# Substitutions in a minibinder against a Bacillaceae plasmid replication-relaxation protein

The target was a Bacillaceae protein involved in plasmid replication-relaxation, or possibly one domain of it.

Target sequence: MEEYLNVYKDGENIYYLNSKGREAVNCLKVRKKTTTIEHYLMRNYLYITLGCPANWRNEIQIINGKDKDKIICRTDALIDNSGAYTIIEVDNEQKMNENIKKIDRYRELIKRKAFGRFASVPKFIWITKTEYRRNELLKASEGLNVTVYLLSDFKNRGK

Starting binder: MTKDEAYSLLRRKARGEVELSPEQVEELIELYAYYGMEEFPIPPDDPAARGRYRGRTLYLDEDQ

Co-folded model of the target and the binder:
Amino acid sequence: MEEYLNVYKDGENIYYLNSKGREAVNCLKVRKKTTTIEHYLMRNYLYITLGCPANWRNEIQIINGKDKDKIICRTDALIDNSGAYTIIEVDNEQKMNENIKKIDRYRELIKRKAFGRFASVPKFIWITKTEYRRNELLKASEGLNVTVYLLSDFKNRGK
Amino acid sequence: MTKDEAYSLLRRKARGEVELSPEQVEELIELYAYYGMEEFPIPPDDPAARGRYRGRTLYLDEDQ
């Protein structure tokens, strides 16, 4: 297992490679891998900080409606406590207007009562990188049950 | 630590059987960044929710 892993110094990233090893993470793949790694790092910080919930599911796609009324929301993770949902979203380097559009899709699902007629509306947890982005997400989510964490809140996690 | 050890630790933590040290937390976060790109190993285990899922898709309305 460890024979397929490399460790870089400080800011240290461990790059898991296929059987081709270290060559596969050259310039181009390293850049793509670094962006993807940061996304998963942010998600993993939430997972561990929330206590490693057993009902946590990564990358759940939510679908409601049919044809022209169909709404599709791809979550970074979903906590499903018997139909009481917490939606996990990671905002690494997304355009903020795309985040706002996603939030608007969640608002439409709530308006449709898609999460249940008398069930509580979902909770939302975002993790992002800057105070500016946190404030933008909070503004866009006004009226929703939302918490936005900064990645810096977790960099020394583990107390 | 190995992938299998990391998965075991996360499952035990999720069940409340262990607490993680700061070193374990950092190591797990980095290891799962690599494994989580393709293979996040924490399986769903909520029988009450199973009927609404088809793979990684949750259908909020069965028949509209």
């Amino acid at each position: 297992m460890e024979e397929y892993l490399n460790v870089y110094k400080d800011g240290e990233n461990i790059y898991y490679l296929n059987s081709k090893g270290r060559e596969a993470v050259n310039c181009l793949k390293v850049r793509k891998k670094t962006t993807t790694i940061e996304h998963y790092l942010m998600r993993n910080y939430l997972y561990i900080t929330l206590g490693c919930p057993a009902n946590w599911r990564n990358e759940i796609q939510i679908i409601n409606g049919k044809d022209k009324d169909k709404i599709i929301c791809r979550t970074d993770a979903l906590i499903d406590n018997s139909g009481a949902y917490t939606i996990i979203e990671v905002d690494n380097e997304q355009k903020m207007n795309e985040n706002i559009k996603k939030i608007d899709r969640y608002r439409e699902l709530i308006k449709r009562k898609a999460f249940g007629r008398f069930a509580s509306v979902p909770k939302f947890i975002w993790i992002t990188k800057t105070e500016y982005r946190r404030n933008e997400l909070l503004k866009a989510s006004e009226g929703l049950n939302v918490t936005v964490y900064l990645l810096s809140d977790f960099k020394n996690r583990g107390k | 630590m190995t992938k299998d050890e990391a998965y075991s630790l996360l499952r035990r933590k999720a069940r409340g059987e262990v607490e993680l040290s700061p070193e374990q937390v950092e190591e797990l976060i980095e290891l799962y960044a690599y494994y989580g790109m393709e293979e996040f190993p924490i399986p769903p285990d909520d029988p009450a929710a199973r009927g609404r899922y088809r793979g990684r898709t949750l259908y909020l309305d069965e028949d509209q």

All structures and outcomes here were computed rather than measured, and real binding may differ.

## Phe40 to Trp

Changing binder Phe40 to Trp neither raised nor lowered predicted affinity appreciably, so the starting design remained the incumbent. This loop residue packed against target Tyr47 with either ring. The larger indole found no additional partner, which may be why it offered no advantage.

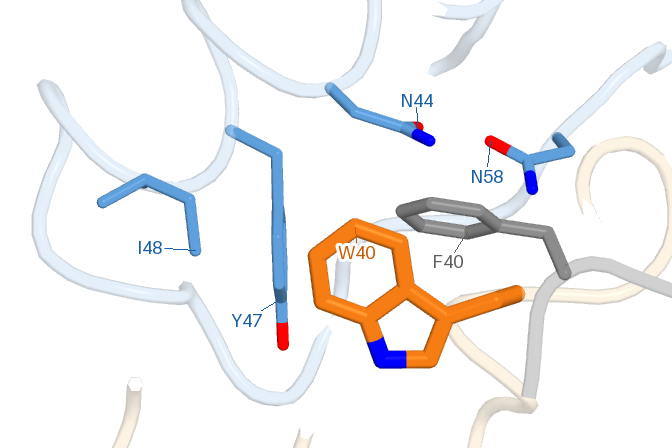
Phe40 to Trp near target Tyr47 and Ile48, with the old binder overlaid on the new pose; in all close-ups the old side chain is gray, the new one orange and target residues blue. Dashes in these pictures mark polar contacts in a single prediction; the text follows the consensus of the predictions, so the two can differ.

## Glu30 to Val

Replacing Glu30 with Val in the binder's second helix was expected to make little difference to binding. Glutamate had only grazed target Leu41, whereas valine packed against it, and the pose shifted to bring binder Ala14 onto target Gly51. Valine is the more natural neighbor for a leucine, but the added packing earned nothing and the incumbent stayed.

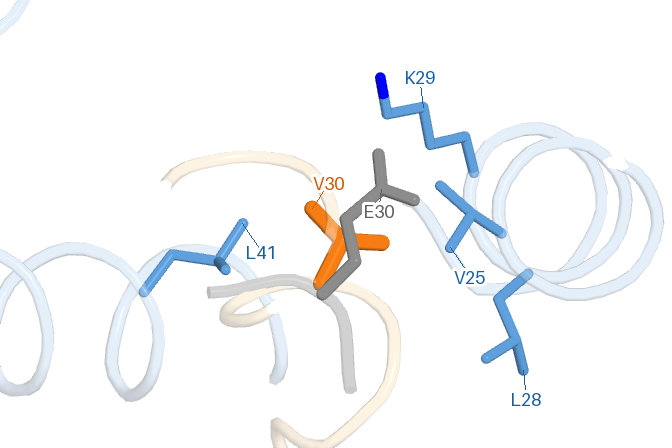
Glu30 to Val near target Leu41, with the old binder overlaid on the new pose.

## Leu28 to Glu, Ile29 to Tyr, Ala49 to Ser and Leu58 to Glu

Predicted binding after these four substitutions was weaker, and they were dropped. The variant had no reliable pose, so only the old contacts offered clues. In the binder's second helix, Ile29 had packed on target Tyr45 and Ile48, and Leu28 had brushed Ile48. Binder Leu58, in the strand, had rested on target Tyr85, while Ala49, in a loop, was peripheral. Putting charges and a bulky ring at these largely nonpolar contacts could have been costly, but no single substitution could be blamed.

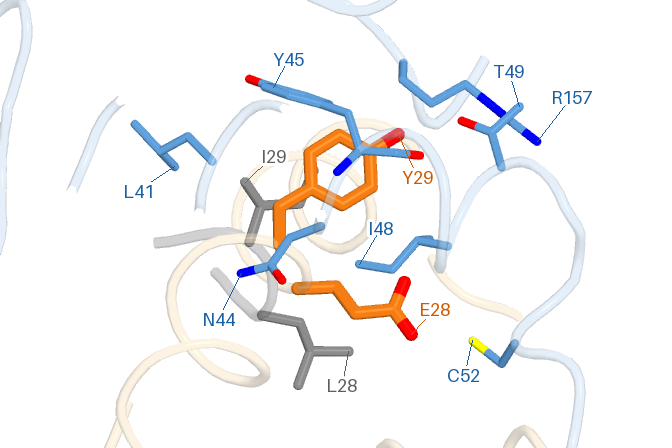
Ile29 to Tyr and Leu28 to Glu near target Tyr45 and Ile48, with the variant overlaid on the earlier pose.

## Ala48 to Asn

The Ala48 to Asn variant was predicted to associate with the target about as readily as the incumbent, and was not kept. The pose moved, but either side chain at this binder loop position only skimmed target Ser82. The amide gained no hydrogen bond.

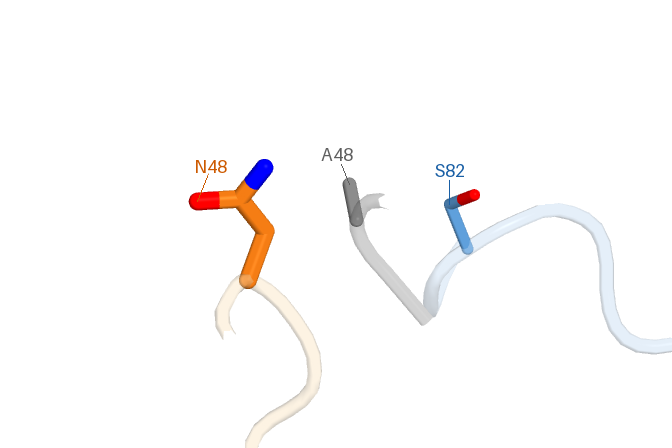
Ala48 to Asn beside target Ser82.

## Val18 to Ile

With binder Val18 changed to Ile, modelled affinity was essentially level. Valine, in the loop between the helices, had no consistent partner; isoleucine reached target Tyr15 in a shifted pose. Binder Gln24 and Glu27 also met target Leu17 and Val25, respectively, and binder Glu26 formed a salt bridge with target Lys155. The contacts did not explain the lack of gain, and the incumbent stood.

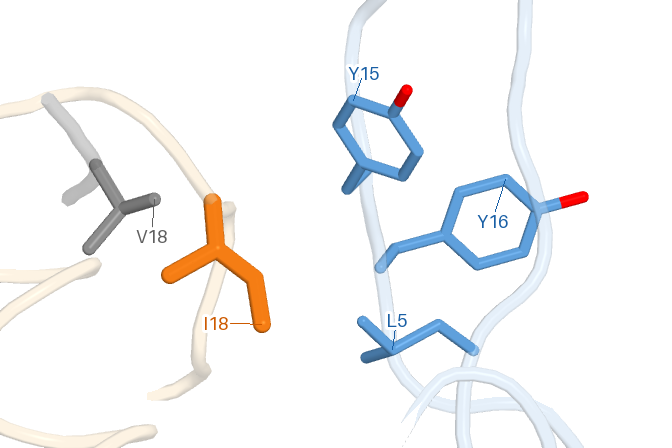
Val18 to Ile near target Leu5, Tyr15 and Tyr16, with the old binder overlaid on the new pose.

## Ile29 to Leu, Met37 to Glu, Asp45 to Glu and Leu58 to Phe

This combination was expected to bind much as the incumbent did, and was set aside. Binder Leu29 kept target Tyr45 but exchanged Ile48 for Asn44. In the strand, Phe58 preserved the backbone hydrogen bonds to target Gln61 and Ile63 and packed on Leu78 as well as Tyr85. The binder's new loop glutamates made little or no contact.

As the pose shifted, binder Tyr7 gained a hydrogen bond to target Tyr47, among other additions, while binder Tyr53 left target Ile60 and binder Leu60 left target Tyr85. Gains and losses may have cancelled.

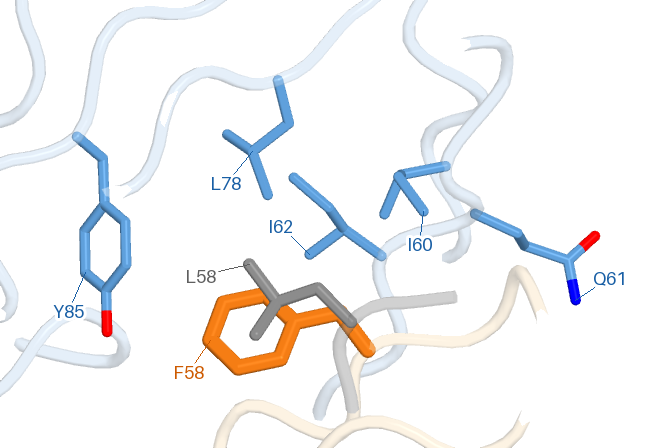
Leu58 to Phe near target Leu78 and Tyr85.

## Tyr32 to Trp and Ala48 to Asn

Computed binding after this pair was about the same, leaving the incumbent in place. In the binder's second helix, Tyr32 had made only glancing contact with target Asn44; tryptophan packed on Asn44 and Tyr47 in an adjusted pose. Binder Asn48 again stayed at the fringe, by target Ser82. The broader ring covered more target surface without evident benefit.

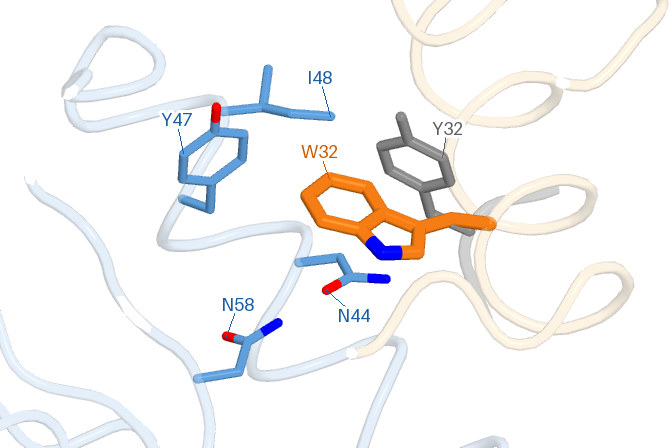
Tyr32 to Trp near target Asn44, Tyr47 and Ile48.

## Tyr32 to Trp, Tyr34 to Glu, Tyr35 to Ser and Ala49 to Ser

This variant was predicted to engage the target about as readily as the incumbent, and was not adopted. The pose shifted, with binder Trp32 on target Asn44 and the new hydroxyl of binder Ser49 hydrogen-bonded to target Asp80. In the second helix, Glu34 gave up tyrosine's packing on target Ile37, and position 35 had no steady partner before or after. Both of those tyrosines therefore looked dispensable, at least in this combination.

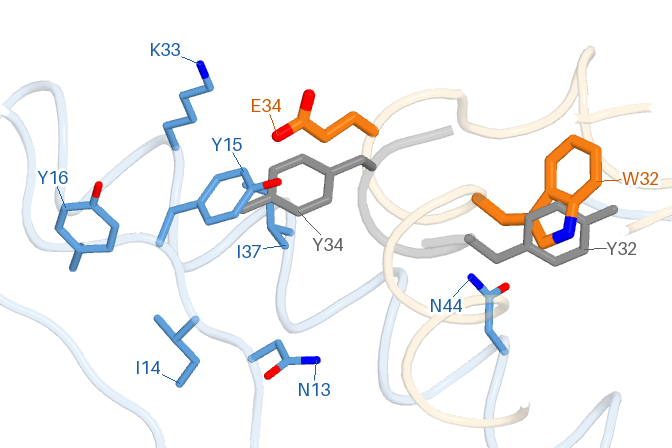
Tyr34 to Glu and Tyr32 to Trp, with target Tyr15, Ile37 and Asn44.

## Tyr32 to Trp

On its own, Tyr32 to Trp left predicted affinity about where it was, and the incumbent held. The binder's indole now lay against target Asn44 and Ile48, again with a change of pose. Its partners other than Asn44 varied between designs, suggesting that it had no well-defined seat in this background.

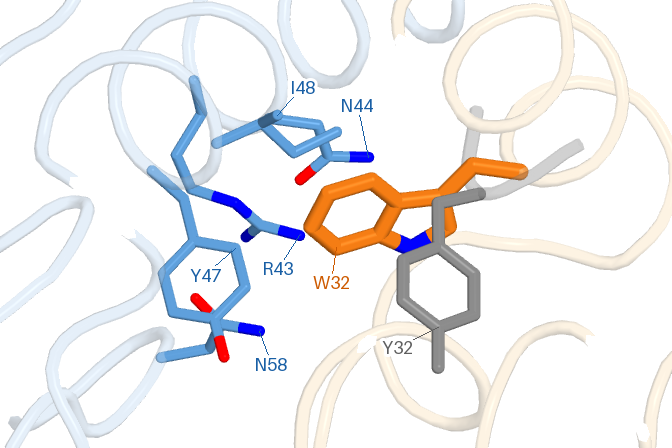
Tyr32 to Trp beside target Asn44 and Ile48.

## Lys13 to Arg and Phe40 to Leu

Introducing these two substitutions was expected to leave binding much the same, and neither was retained. In the binder's first helix, Arg13 lost lysine's packing on target Cys52. In the loop, Leu40 left target Tyr47 and only brushed Asn44. The shifted pose may have compensated, since binder Tyr32 settled on target Asn44 and binder Pro43 on target Trp56.

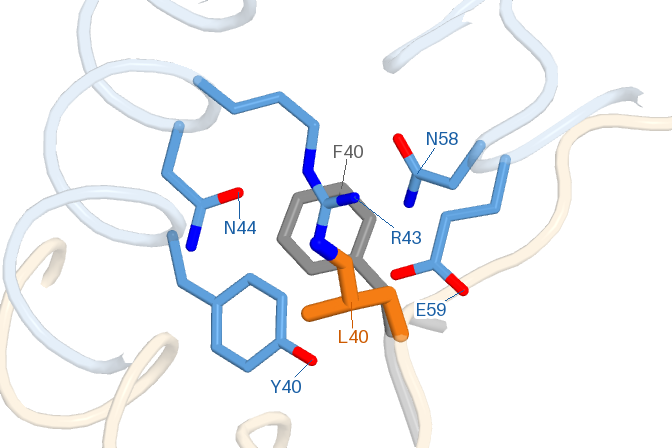
Phe40 to Leu near target Tyr40, Arg43 and Asn44, with the old binder overlaid on the new pose.

## Tyr34 to Gln, Met37 to Asp, Tyr53 to Trp and Leu58 to Ala

Predicted binding after these substitutions was stronger, and this design became the incumbent. Binder Met37, in a loop, had scarcely reached target Tyr40; aspartate formed a salt bridge with target Arg43. Further along, binder Trp53 gave up tyrosine's hydrogen bond to target Asp80 but packed across Arg57, Ile60, Leu78 and Asp80. Binder Ala58 lost target Tyr85 while keeping the backbone bonds to Gln61 and Ile63, and binder Gln34 released target Ile37.

The pose also moved, bringing binder Val25 onto target Tyr45 and binder Tyr32 onto target Tyr40 and Leu41. The salt bridge and the broader ring, perhaps given room by the alanine, were plausible contributors, but none was isolated. Glutamate at 37 had not made that bridge earlier, so side-chain length or the surrounding pose probably mattered as well as charge.

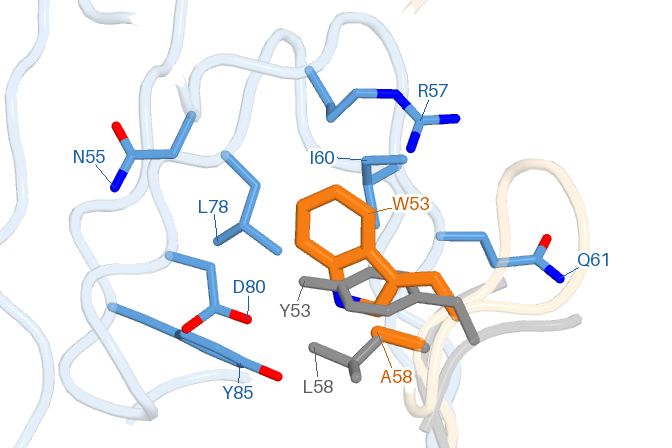
Tyr53 to Trp and Leu58 to Ala among target Arg57, Ile60, Leu78, Asp80 and Tyr85.

## Ile29 to Leu

The target was predicted to associate more readily with the Ile29 to Leu variant, which took over as incumbent. In the binder's second helix, isoleucine had packed on target Leu41, Asn44 and Tyr45; leucine kept these and reached Ile48 too. Moving the branch one carbon outward probably fitted this face of the target helix better, and leucine also favors helices. The same substitution had brought no net gain in an earlier combination, so its value apparently depended on context.

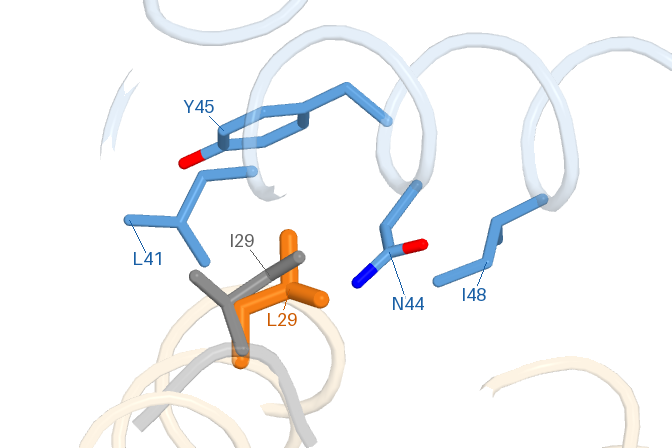
Ile29 to Leu against target Leu41, Asn44, Tyr45 and Ile48.

## Tyr32 to Trp and Glu62 to Asp

This pair raised modelled affinity, and both substitutions were carried forward in the new incumbent. Binder Tyr32 had lain on target Ile37, Tyr40 and Leu41. Tryptophan instead packed on Asn44 and Ile48, with a backbone-mediated hydrogen bond to Tyr40. Binder Ile42 gained target Trp56, while binder Leu10, Glu26 and Leu29 lost contact with target Ile48, Tyr45 and Asn44, respectively.

Position 62, in the binder's tail, had no steady contact with either acid. That made tryptophan the likelier cause, though it was not tested alone in this background and had been neutral in the starting design.

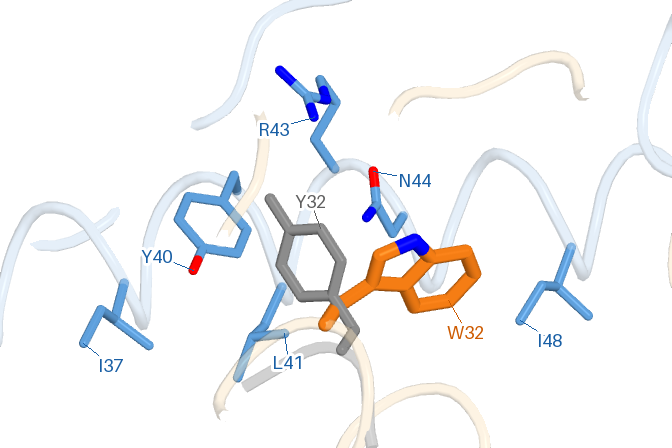
Tyr32 to Trp with target Tyr40, Asn44 and Ile48.

## Lys13 to Tyr and Ala48 to Asn

These substitutions were expected to make binding far weaker, and the incumbent was kept. Binder Lys13 had packed on the target loop at Gly51 and Cys52, whereas tyrosine lay on Ile48. In the altered pose, binder Ala14 lost target Cys52, binder Val25 lost target Tyr45 and Ile48, and binder Met1 landed on target Tyr4, Ala24 and Val25. Binder position 48 had no steady partner either way, and asparagine had been tolerated there before. Suspicion thus fell on the rigid ring at 13, which may have unseated the helices.

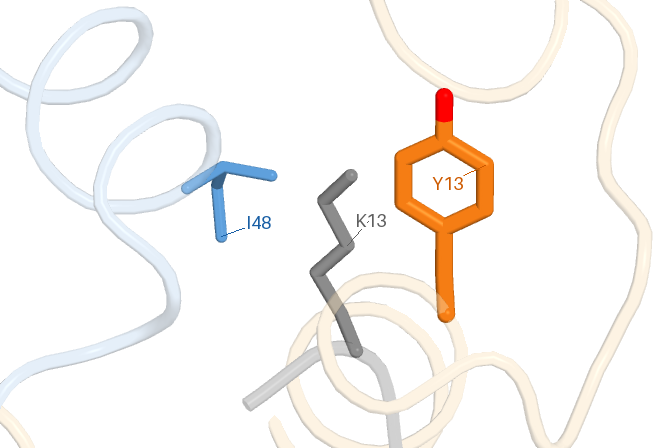
Lys13 to Tyr beside target Ile48, with the old binder overlaid on the new pose.

## Lys13 to Leu, Ala14 to Leu, Asp37 to Phe and Pro43 to Ala

Computed binding after this set was much weaker, and it was discarded. No dependable pose emerged, but every residue replaced had been at the interface. Binder Lys13 and Ala14 had rested on target Cys52, binder Asp37 had paired with target Arg43, and binder Pro43 had nestled among target Tyr47, Ala54 and Trp56. Crowding at Cys52, loss of the salt bridge and loss of proline's rigid ring were all possible causes.

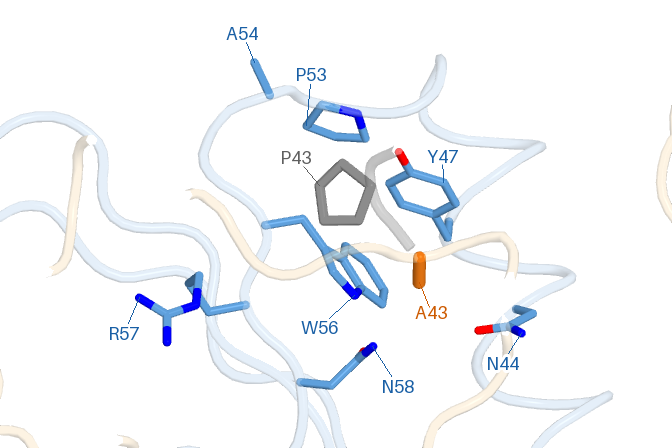
Pro43 to Ala near target Tyr47, Ala54 and Trp56.

## Phe40 to Pro

The Phe40 to Pro variant was predicted to associate far less readily than the incumbent, and was rejected. It could not be placed with confidence. Binder Phe40 no longer had a steady target contact, so lost packing did not explain the result. Since tryptophan and leucine had been tolerated in the starting background, I suspected the backbone: proline restricts its angles and removes an amide hydrogen, which could distort the loop carrying binder Asp37, Ile42 and Pro43.

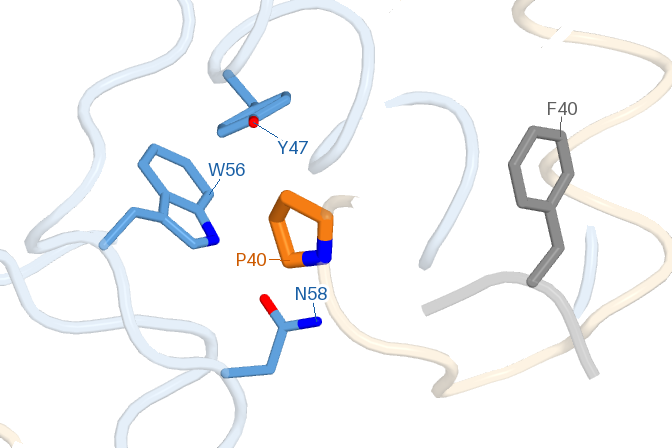
Phe40 to Pro near target Tyr47, Trp56 and Asn58, with the variant overlaid on the earlier pose.

## Lys13 to Tyr, Leu20 to Ile, Leu29 to Gln and Pro44 to Leu

Together these lowered predicted affinity sharply, and the incumbent remained. There was no trustworthy pose to inspect. Besides replacing binder Lys13 at target Gly51 and Cys52, the design put a polar amide where binder Leu29 had packed on target Leu41 and Tyr45. Either could have hurt. Binder Leu20 and Pro44 had only brushed target Ile48 and Tyr47, respectively, though they may have shaped their loops.

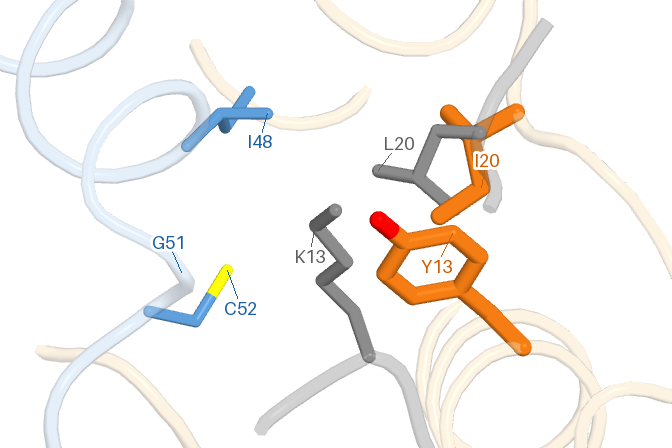
Lys13 to Tyr and Leu20 to Ile near target Ile48, Gly51 and Cys52, with the variant overlaid on the earlier pose.

## Lys13 to Tyr, Pro22 to Asp, Leu29 to Met and Arg56 to Asn

This combination was expected to weaken binding greatly, and was not kept. In the binder's second helix, Asp22 replaced proline's packing on target Gly158 with a hydrogen bond to its backbone, and Met29 packed on target Asn44, Tyr45 and Ile48 but left Leu41. Binder Asn56, just before the strand, retained the backbone bond to target Gln61.

Binder Tyr13 again moved onto target Ile48, and binder Met1 again reached target Tyr4, Ala24 and Val25. Binder Ala14, Val25 and Trp32 lost their holds on target Cys52, Ile48 and Tyr40, respectively. This recurring rearrangement pointed to Tyr13, although it was never tried alone.

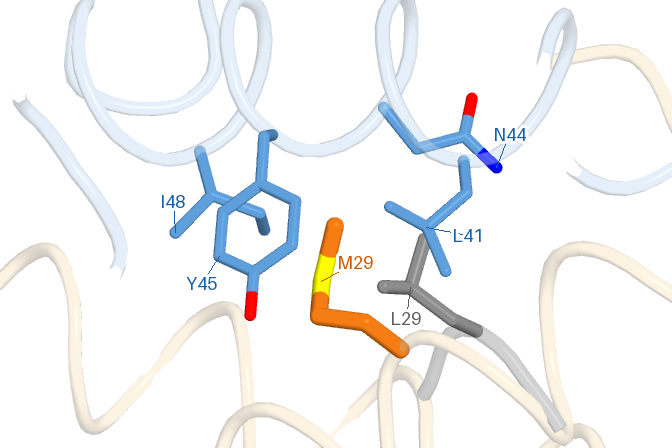
Leu29 to Met near target Asn44, Tyr45 and Ile48, with the old binder overlaid on the new pose.

## What the predictions favored for this target

The best design carried Ile29 to Leu, Tyr32 to Trp, Tyr34 to Gln, Met37 to Asp, Tyr53 to Trp, Leu58 to Ala and Glu62 to Asp. Its interface was confidently modelled, and it was predicted to bind far better than the starting design.

Final binder: MTKDEAYSLLRRKARGEVELSPEQVEELLELWAQYGDEEFPIPPDDPAARGRWRGRTAYLDDDQ

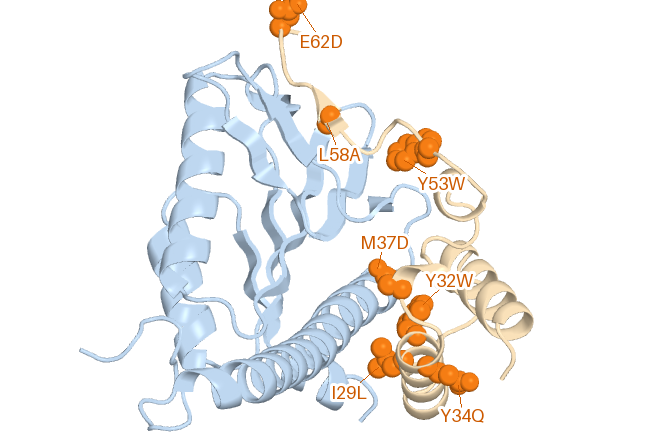
The whole final complex, with the target pale blue, the binder pale orange and side chains that differ from the start as orange spheres.

The predictions favored nonpolar cover for the target helix bearing Leu41, Tyr45 and Ile48, supplied by binder Val25, Leu29 and Trp32. Leucine at 29 was the only gain traced to a single substitution. The best design also placed a short acid at binder 37 against target Arg43, despite nearby target Glu59. Binder Ile42 and Pro43 packed on target Tyr47 and Trp56, and binder Lys13 and Ala14 lay against target Cys52.

At the target's strand, binder residues 56, 58 and 60 paired through their backbones with target Gln61 and Ile63, so alanine sufficed at 58. Binder Thr57 and Tyr59 covered target Ile63, binder Trp53 rested on target Ile60, and binder Leu60 supplied a hydrophobic side chain for target Ile62, Ala114 and Phe115.

The predictions argued against proline at binder 40 and, less directly, against tyrosine at 13. Tyrosine or glutamine at 29 and glutamate at 58 appeared only in combinations with weaker predicted binding, so they were suspect rather than proven liabilities. Extra peripheral contacts, such as those from binder positions 18 and 30, brought no predicted gain.